Editing a minibinder against 5-nitrosalicylic acid 1,2-dioxygenase

Our target was bacterial 5-nitrosalicylic acid 1,2-dioxygenase: MMEQPVYSAQAMEAARKDEAWGSLRWLASGRIGNAEGLTLGRVLIRKGAENPRHCHPNCEELLYLMRGRLEHTLGDETYTLEAGDTLRIPKGVFHNARSTGDEDADMIVAYDSADRQFVLEQP

We started from this minibinder: SNIGEGDVEKLWYELYSKYKEARKNGSPDEEKHRDILKKQLEAYIYYSDRAKLIKLAEKILAKVEKLE

Computed backbone of the complex, before any changes:
């Protein structure tokens, strides 16, 4: 018998993790227990803020920007994203995003592992 | 420099070694090395989903906290 397959938006909002730079809502992952091969999240980066530089050694990331504007680093390069744009972040590449628009940046992120790793860039 | 999936444990042990060497030598950089290592371990525990390595990170962090 399949477990409950619908994970309510209210439960995900109630479990929101707030950061100095924004917030994280992990919608599906192996750690939550509702995915076996993928991770899905919703990320907010407050206007004028940025998240730390980091990488995911074991998975590729796709980022879909719903609102706002980003200056997004990938390695030594920087790319501008507008609402509606999608960014591919290769496995193991250090990256971060700075929210540069008139409103908070709001995005969906997807990873091809339910067991996603997170590693900070060394100073 | 990129970090591959198999290199995460190696990174932690390299950082731990740098911290222990700085501590042993009375280096003025001891606190800096400790803070770099702790931040890496704390971020992994907080943000990552790989339970086995999270447990390892917690063990290393506990060792660091005992040395403080």
């Amino acid at each position: 018998m399949m477990e409950q397959p619908v994970y309510s938006a209210q439960a995900m909002e109630a479990a929101r993790k707030d950061e100095a730079w924004g917030s994280l809502r992990w919608l599906a992952s192996g750690r939550i227990g509702n995915a076996e091969g993928l991770t899905l999240g919703r990320v907010l980066i407050r206007k004028g803020a940025e998240n730390p530089r980091h990488c995911h050694p074991n998975c590729e990331e796709l980022l879909y920007l719903m609102r706002g504007r980003l200056e997004h680093t990938l390695g030594d390069e920087t790319y501008t994203l507008e609402a509606g744009d999608t960014l591919r972040i290769p496995k193991g590449v250090f990256h971060n995003a700075r929210s540069t628009g008139d409103e908070d940046a709001d995005m969906i992120v997807a990873y091809d592992s339910a067991d996603r790793q997170f590693v900070l860039e060394q100073p | 420099s990129n970090i591959g999936e198999g290199d995460v444990e190696k990174l932690w042990y390299e950082l731990y070694s740098k911290y222990k060497e700085a501590r042993k030598n009375g280096s003025p950089d001891e606190e800096k090395h400790r803070d770099i290592l702790k931040k890496q371990l704390e971020a992994y525990i907080y943000y990552s989903d790989r339970a086995k390595l999270i447990k390892l990170a917690e063990k290393i962090l506990a060792k660091v906290e005992k040395l403080e």

The structures and the changes in binding all came from a computational model, and none was measured.

The first mutant was p.Ile3Val + p.Tyr46Arg + p.Asp49Leu. Binder Ile3 had rested on target Pro57 and Phe94, binder Tyr46 had hydrogen-bonded to target Glu19, and binder Asp49 had formed a salt bridge with target Arg116. Put simply, the binder was predicted to stick about as tightly as before. Val3 added target Cys55, Arg46 paired with target Glu19, and Leu49 traded its salt bridge for packing against target Trp26 and Thr39. Gains and losses may have cancelled, and the starting sequence remained the working design.

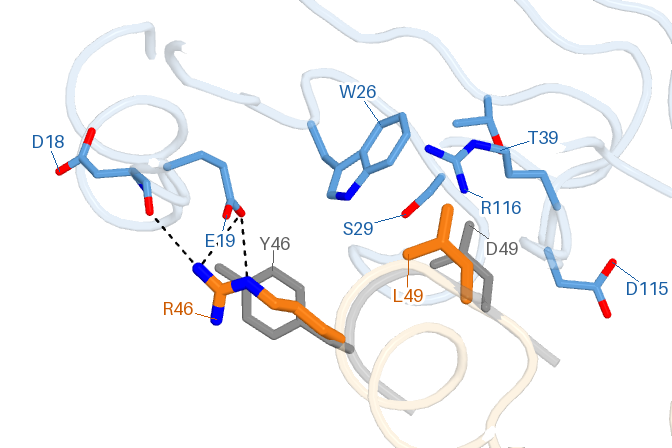
Here are p.Asp49Leu and p.Tyr46Arg near target Glu19, Trp26 and Arg116, with old side chains gray, new ones orange and target residues blue. In every panel, a dashed line is a polar contact in that particular model; only those that persist from model to model count as bonds in the text.

Next came p.Ser1Leu + p.Tyr46Phe. Ser1 had only grazed target Phe94, while Tyr46 had lain against target Lys17 and Glu19. The pair was computed to be unfavorable for binding. Leu1 found little to hold, and Phe46 kept its neighbors but lacked the hydroxyl to bond with Glu19, which plausibly contributed to the loss.

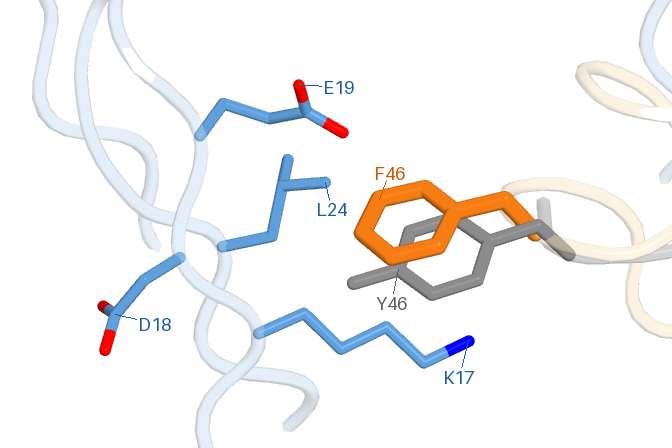
This is p.Tyr46Phe beside target Lys17 and Glu19.

The single edit p.Glu5Trp replaced a residue in the binder's first helix that had touched target Asn58. With it applied, contact with the target was expected to weaken sharply. The model could not place this mutant reliably, so we can only guess that the site was unsuited to a bulky indole ring.

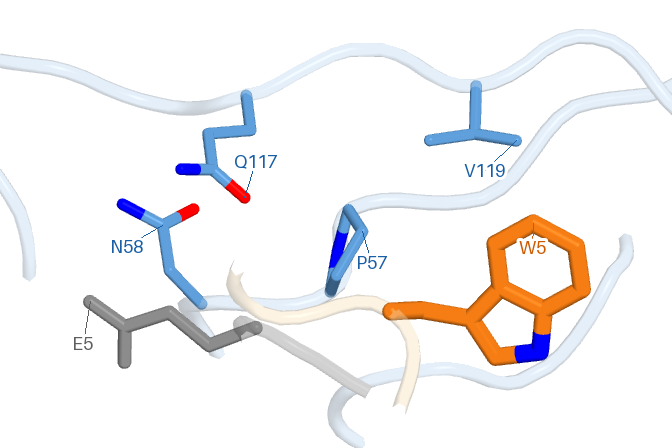
We see p.Glu5Trp with target Pro57, Asn58 and Val119.

Now consider p.Val8Leu + p.Gln40His + p.Ile45Met. Val8 had sat against target Pro57 and Val119. In the second helix, Gln40 had hydrogen-bonded to target Gln122 and the backbone of target Leu120, and the Ile45 backbone to target Arg31. In short, these edits made the binder stick far less tightly in the prediction. No trustworthy bound structure emerged, and the blame could not be divided among them.

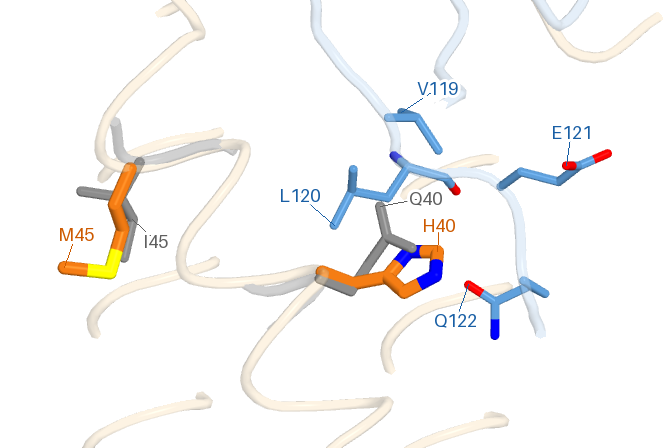
Laid onto the working design's pose, p.Gln40His and p.Ile45Met appear with target Leu120 and Gln122.

In p.Gln40Phe + p.Ser48Asn, the same glutamine changed along with a loop serine that had hydrogen-bonded to target Arg31 and the backbone of target Phe118. This combination was predicted to be strongly unfavorable for binding. There was no dependable complex to inspect, but both old residues had bonded to the target's backbone, an arrangement that may tolerate little change in shape.

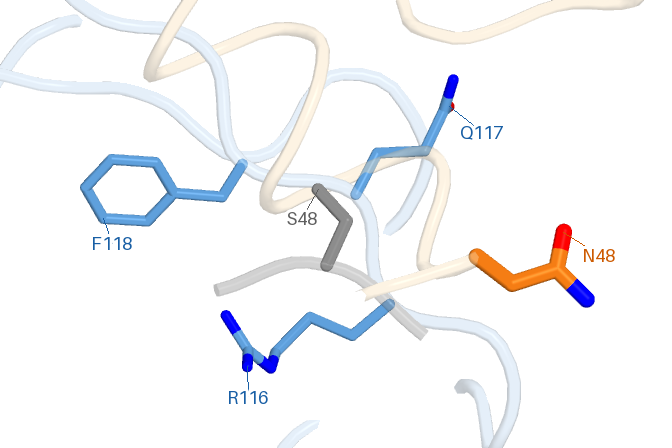
Here p.Ser48Asn is overlaid on the working design's pose beside target Arg116, Gln117 and Phe118.

The mutant p.Glu5Asn + p.Ile36Phe altered residues that had touched target Asn58 and Pro123, respectively. With these edits in place, the modelled hold on the target weakened. Asn5 still met Asn58, and Phe36 spread across target Glu121, Gln122 and Pro123, while binder Ser48 lost its backbone bond to target Arg31. That loss, or the missing charge at position 5, may have outweighed the broader packing.

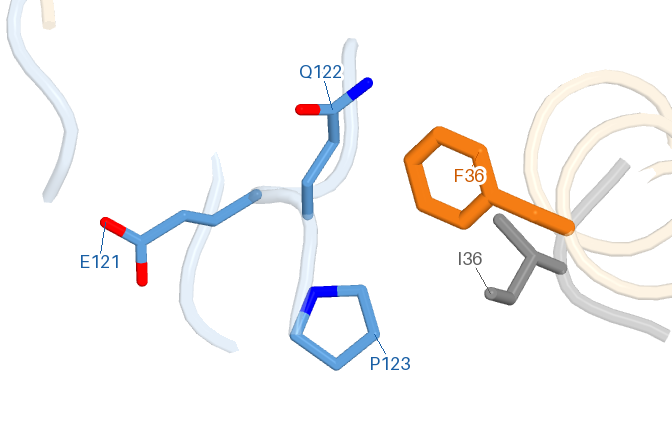
This view shows p.Ile36Phe with target Glu121, Gln122 and Pro123.

Then came p.Ile3Met, in the binder's opening loop, where isoleucine had leaned on target Pro57 and Phe94. Put simply, the edit was predicted to make the binder stick far more tightly. Methionine kept those partners, reached target Cys55 and Val119, and made a backbone hydrogen bond with target Gly92. Its longer, flexible chain probably fitted this hydrophobic patch better than a branched one. Elsewhere, binder Asp49 gained a bond to target Ser29, although Tyr46 lost its bond to target Glu19. This became the working design.

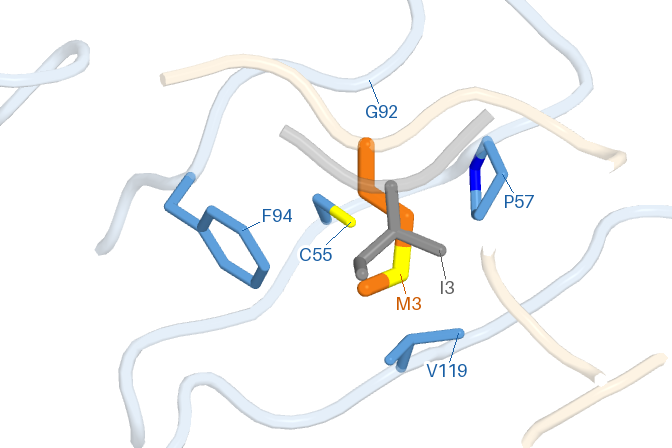
Target Cys55, Pro57, Gly92, Phe94 and Val119 surround p.Ile3Met.

The edit p.Gln40Ile changed only the glutamine, which had bonded to the backbone of target Leu120 and lain against target Gln122. It was computed to be highly unfavorable for binding, and the mutant's placement was uncertain. An isoleucine side chain cannot form hydrogen bonds, so losing the link to Leu120 was a likely cause.

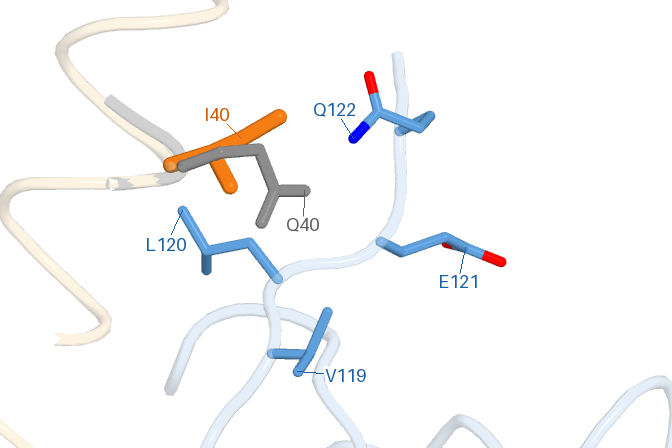
On the working design's pose, p.Gln40Ile is drawn with target Val119 through Gln122.

In p.Ser1Asn + p.Ala43Tyr, the old serine had brushed target Gly92 and Phe94, and the alanine, in the second helix, had faced target Phe118 and Leu120. When both edits were applied, contact with the target was expected to strengthen. Tyr43 kept alanine's partners and extended to target Pro52, whereas Asn1 made only glancing contact. Binder Tyr46 also regained its bond to target Glu19, and Asp49 formed a salt bridge with target Arg31. The larger ring may have filled spare room, though this mutant alone could not separate the edits. Both were carried forward.

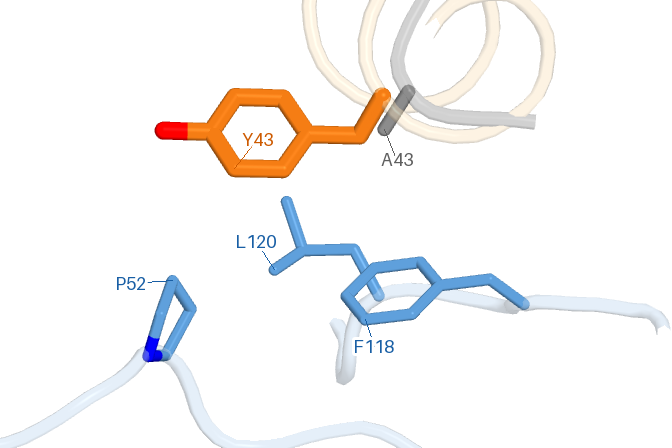
Here is p.Ala43Tyr among target Pro52, Phe118 and Leu120.

Next was p.Met3Ser + p.Tyr47Phe. Met3 had covered the patch around target Pro57 and Phe94, while Tyr47 had nestled against target Leu24 and Phe118 and hydrogen-bonded to target Glu19. In plain terms, the modelled binder stuck far less tightly. No reliable arrangement was found. Removing methionine's hydrophobic reach or tyrosine's hydroxyl could each have been costly.

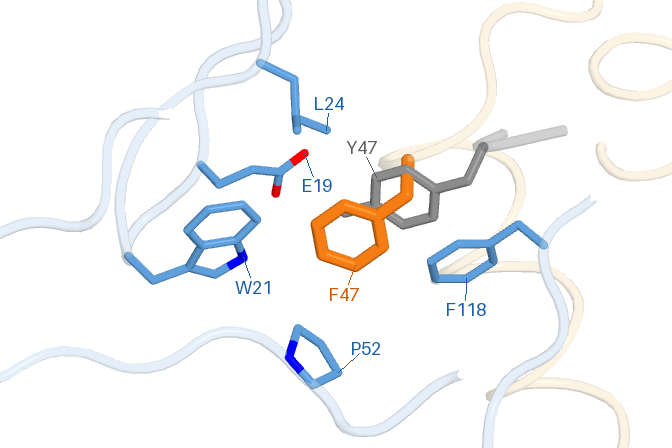
We see p.Tyr47Phe with target Glu19, Trp21, Leu24 and Phe118.

The mutant p.Tyr44Phe + p.Tyr46Gln changed two tyrosines of the second helix. Tyr44 had hydrogen-bonded to target Gln117 and touched target Val119, and Tyr46 had engaged target Lys17 and Glu19. The pair was predicted to be unfavorable for binding. Phe44 kept its packing without the hydrogen bond, but Gln46 hardly reached the target, and binder Asp49 lost its salt bridge to target Arg31. The thinner contact at position 46 seemed a reasonable explanation.

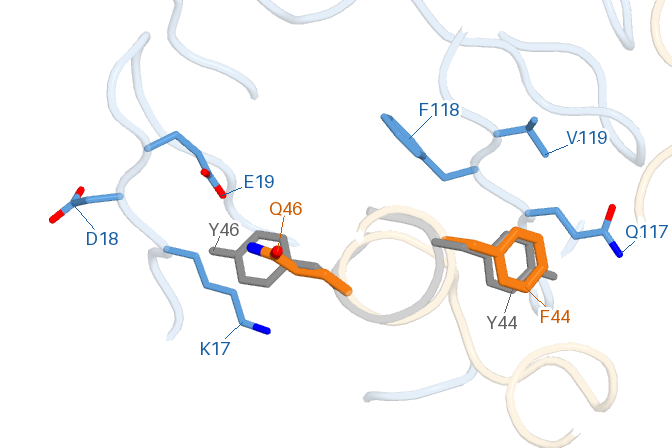
This shows p.Tyr44Phe and p.Tyr46Gln with target Lys17, Glu19, Gln117 and Val119.

With p.Met3Ile + p.Tyr43Ala + p.Tyr44Phe, two positions returned to their starting residues. Met3 had reached target Cys55 and Val119, Tyr43 target Pro52, and Tyr44 target Gln117. Once these edits were made, the computed grip on the target weakened greatly. Ile3 and Ala43 fell short of those partners, and Phe44 lacked the bond to Gln117. Reduced packing at positions 3 and 43 probably mattered, in keeping with the earlier gains.

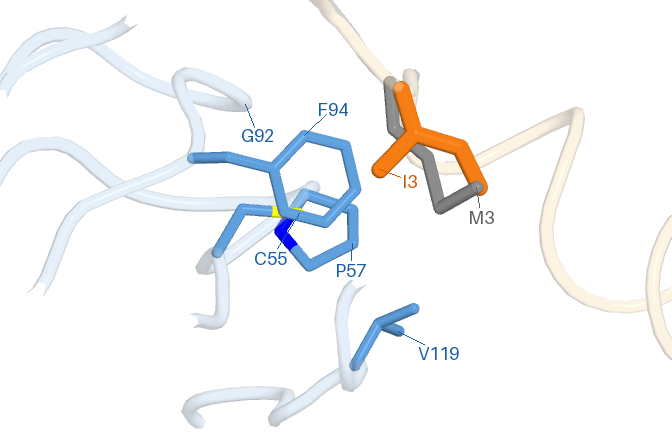
Here p.Met3Ile appears with target Cys55, Pro57, Phe94 and Val119.

Now take p.Asn2Tyr + p.Tyr44Phe + p.Arg50Asp. Asn2 had touched target Gly92, Tyr44 had bonded to target Gln117, and Arg50, in the loop after the second helix, had formed a salt bridge with target Asp115. Put simply, the binder was predicted to stick more tightly. Tyr2 stayed on Gly92, Phe44 added target Phe118, and Asp50 gave up the salt bridge for a hydrogen bond to Gln117. Binder Asn1 gained bonds to target Arg53 and the backbone of target Phe94, while Tyr43 slipped off target Pro52. The new contacts may have outweighed those lost, but no single edit could take the credit. All three entered the working design.

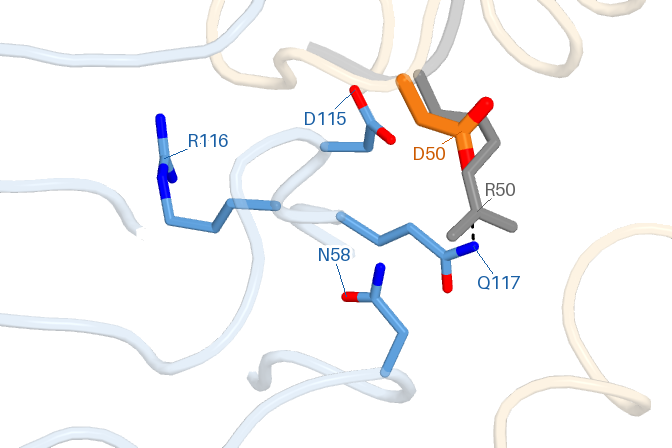
This is p.Arg50Asp near target Asp115, Arg116 and Gln117.

In p.Tyr2Lys + p.Gln40Phe, the tyrosine had rested on target Gly92 and the glutamine had still held the backbone of target Leu120. These edits were very unfavorable for predicted binding. The model settled on no convincing complex, as with every other replacement of Gln40, although Lys2 may also have contributed.

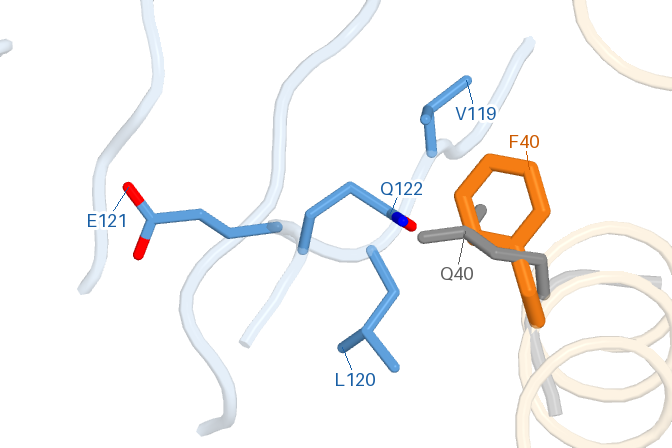
Superimposed on the working design's pose, p.Gln40Phe sits by target Leu120 and Gln122.

Then came p.Tyr2Phe + p.Phe44Leu + p.Tyr47Arg. Tyr2 had met target Gly92, Phe44 had spanned target Gln117 through Val119, and Tyr47 had contacted target Glu19, Leu24 and Phe118. With these applied, contact with the target was expected to weaken severely. Phe2 retained its partner, but Leu44 only skimmed Phe118, Arg47 lost Glu19, and binder Ser48 no longer bonded to the Phe118 backbone. The rings at 44 and 47 may have helped seat this whole stretch.

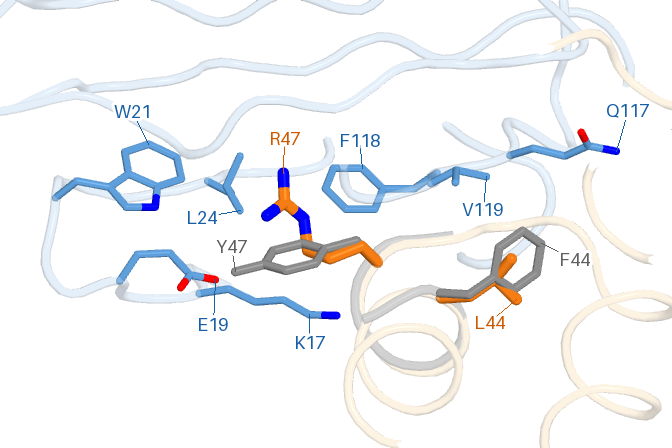
We see p.Tyr47Arg and p.Phe44Leu with target Glu19, Leu24 and Phe118.

The edit p.Asn1Ser replaced a residue that had hydrogen-bonded to target Arg53, Asp76 and the backbone of Phe94. Simply put, the binder was predicted to stick much as before. Serine merely lay against Phe94, so those bonds apparently added little, perhaps because water competes well at a chain end. This also hinted that Tyr43 had driven the gain it shared with Asn1. The working design kept its asparagine.

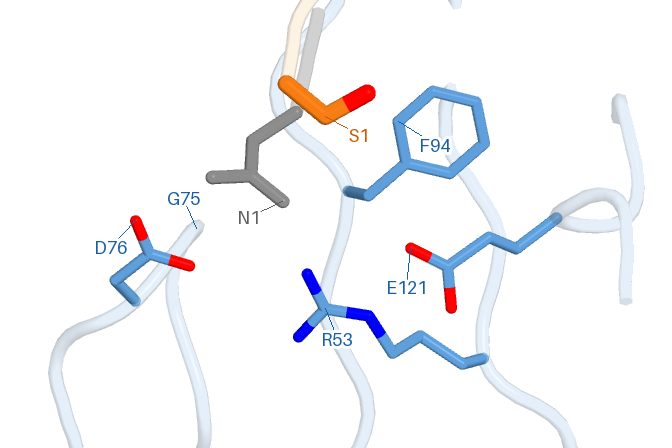
Here is p.Asn1Ser with target Arg53, Gly75, Asp76 and Phe94.

The best design overall thus carried p.Ser1Asn + p.Asn2Tyr + p.Ile3Met + p.Ala43Tyr + p.Tyr44Phe + p.Arg50Asp. Its interface was modelled with confidence, and it was predicted to bind far better than the start: NYMGEGDVEKLWYELYSKYKEARKNGSPDEEKHRDILKKQLEYFIYYSDDAKLIKLAEKILAKVEKLE

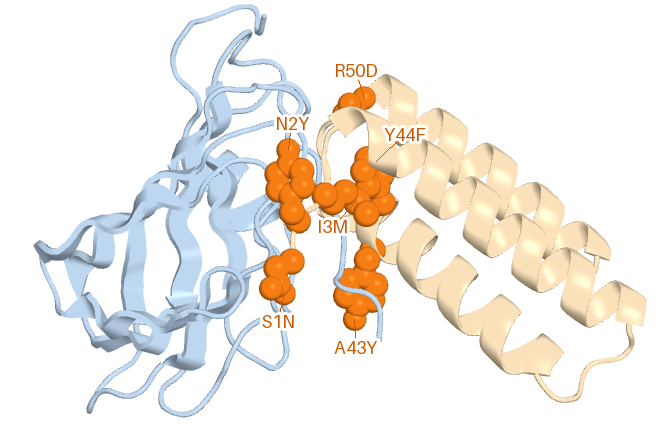
The whole final complex shows the target in pale blue and the binder in pale orange, with side chains that differ from the start as orange spheres.

So what did this target want? The predictions most clearly favored methionine at binder position 3, reaching across target Cys55, Pro57, Phe94 and Val119. They favored glutamine at 40, bonded to the backbone of target Leu120, and aromatic rings at 43 and 44 around target Phe118. They also favored keeping tyrosines at 46 and 47 near target Glu19, and serine at 48 against the target's backbone, though the evidence for positions 43 through 48 came from combined edits.

The predictions argued against replacing binder Gln40, putting tryptophan at 5, shrinking 3 and 43, or removing the rings at 44 and 47 together. Position 1 accepted serine or asparagine, and the salt bridges at 49 and 50 could be given up alongside other edits. Overall, the model preferred well-fitted hydrophobic side chains with the hydrogen bonds to the target's backbone left intact.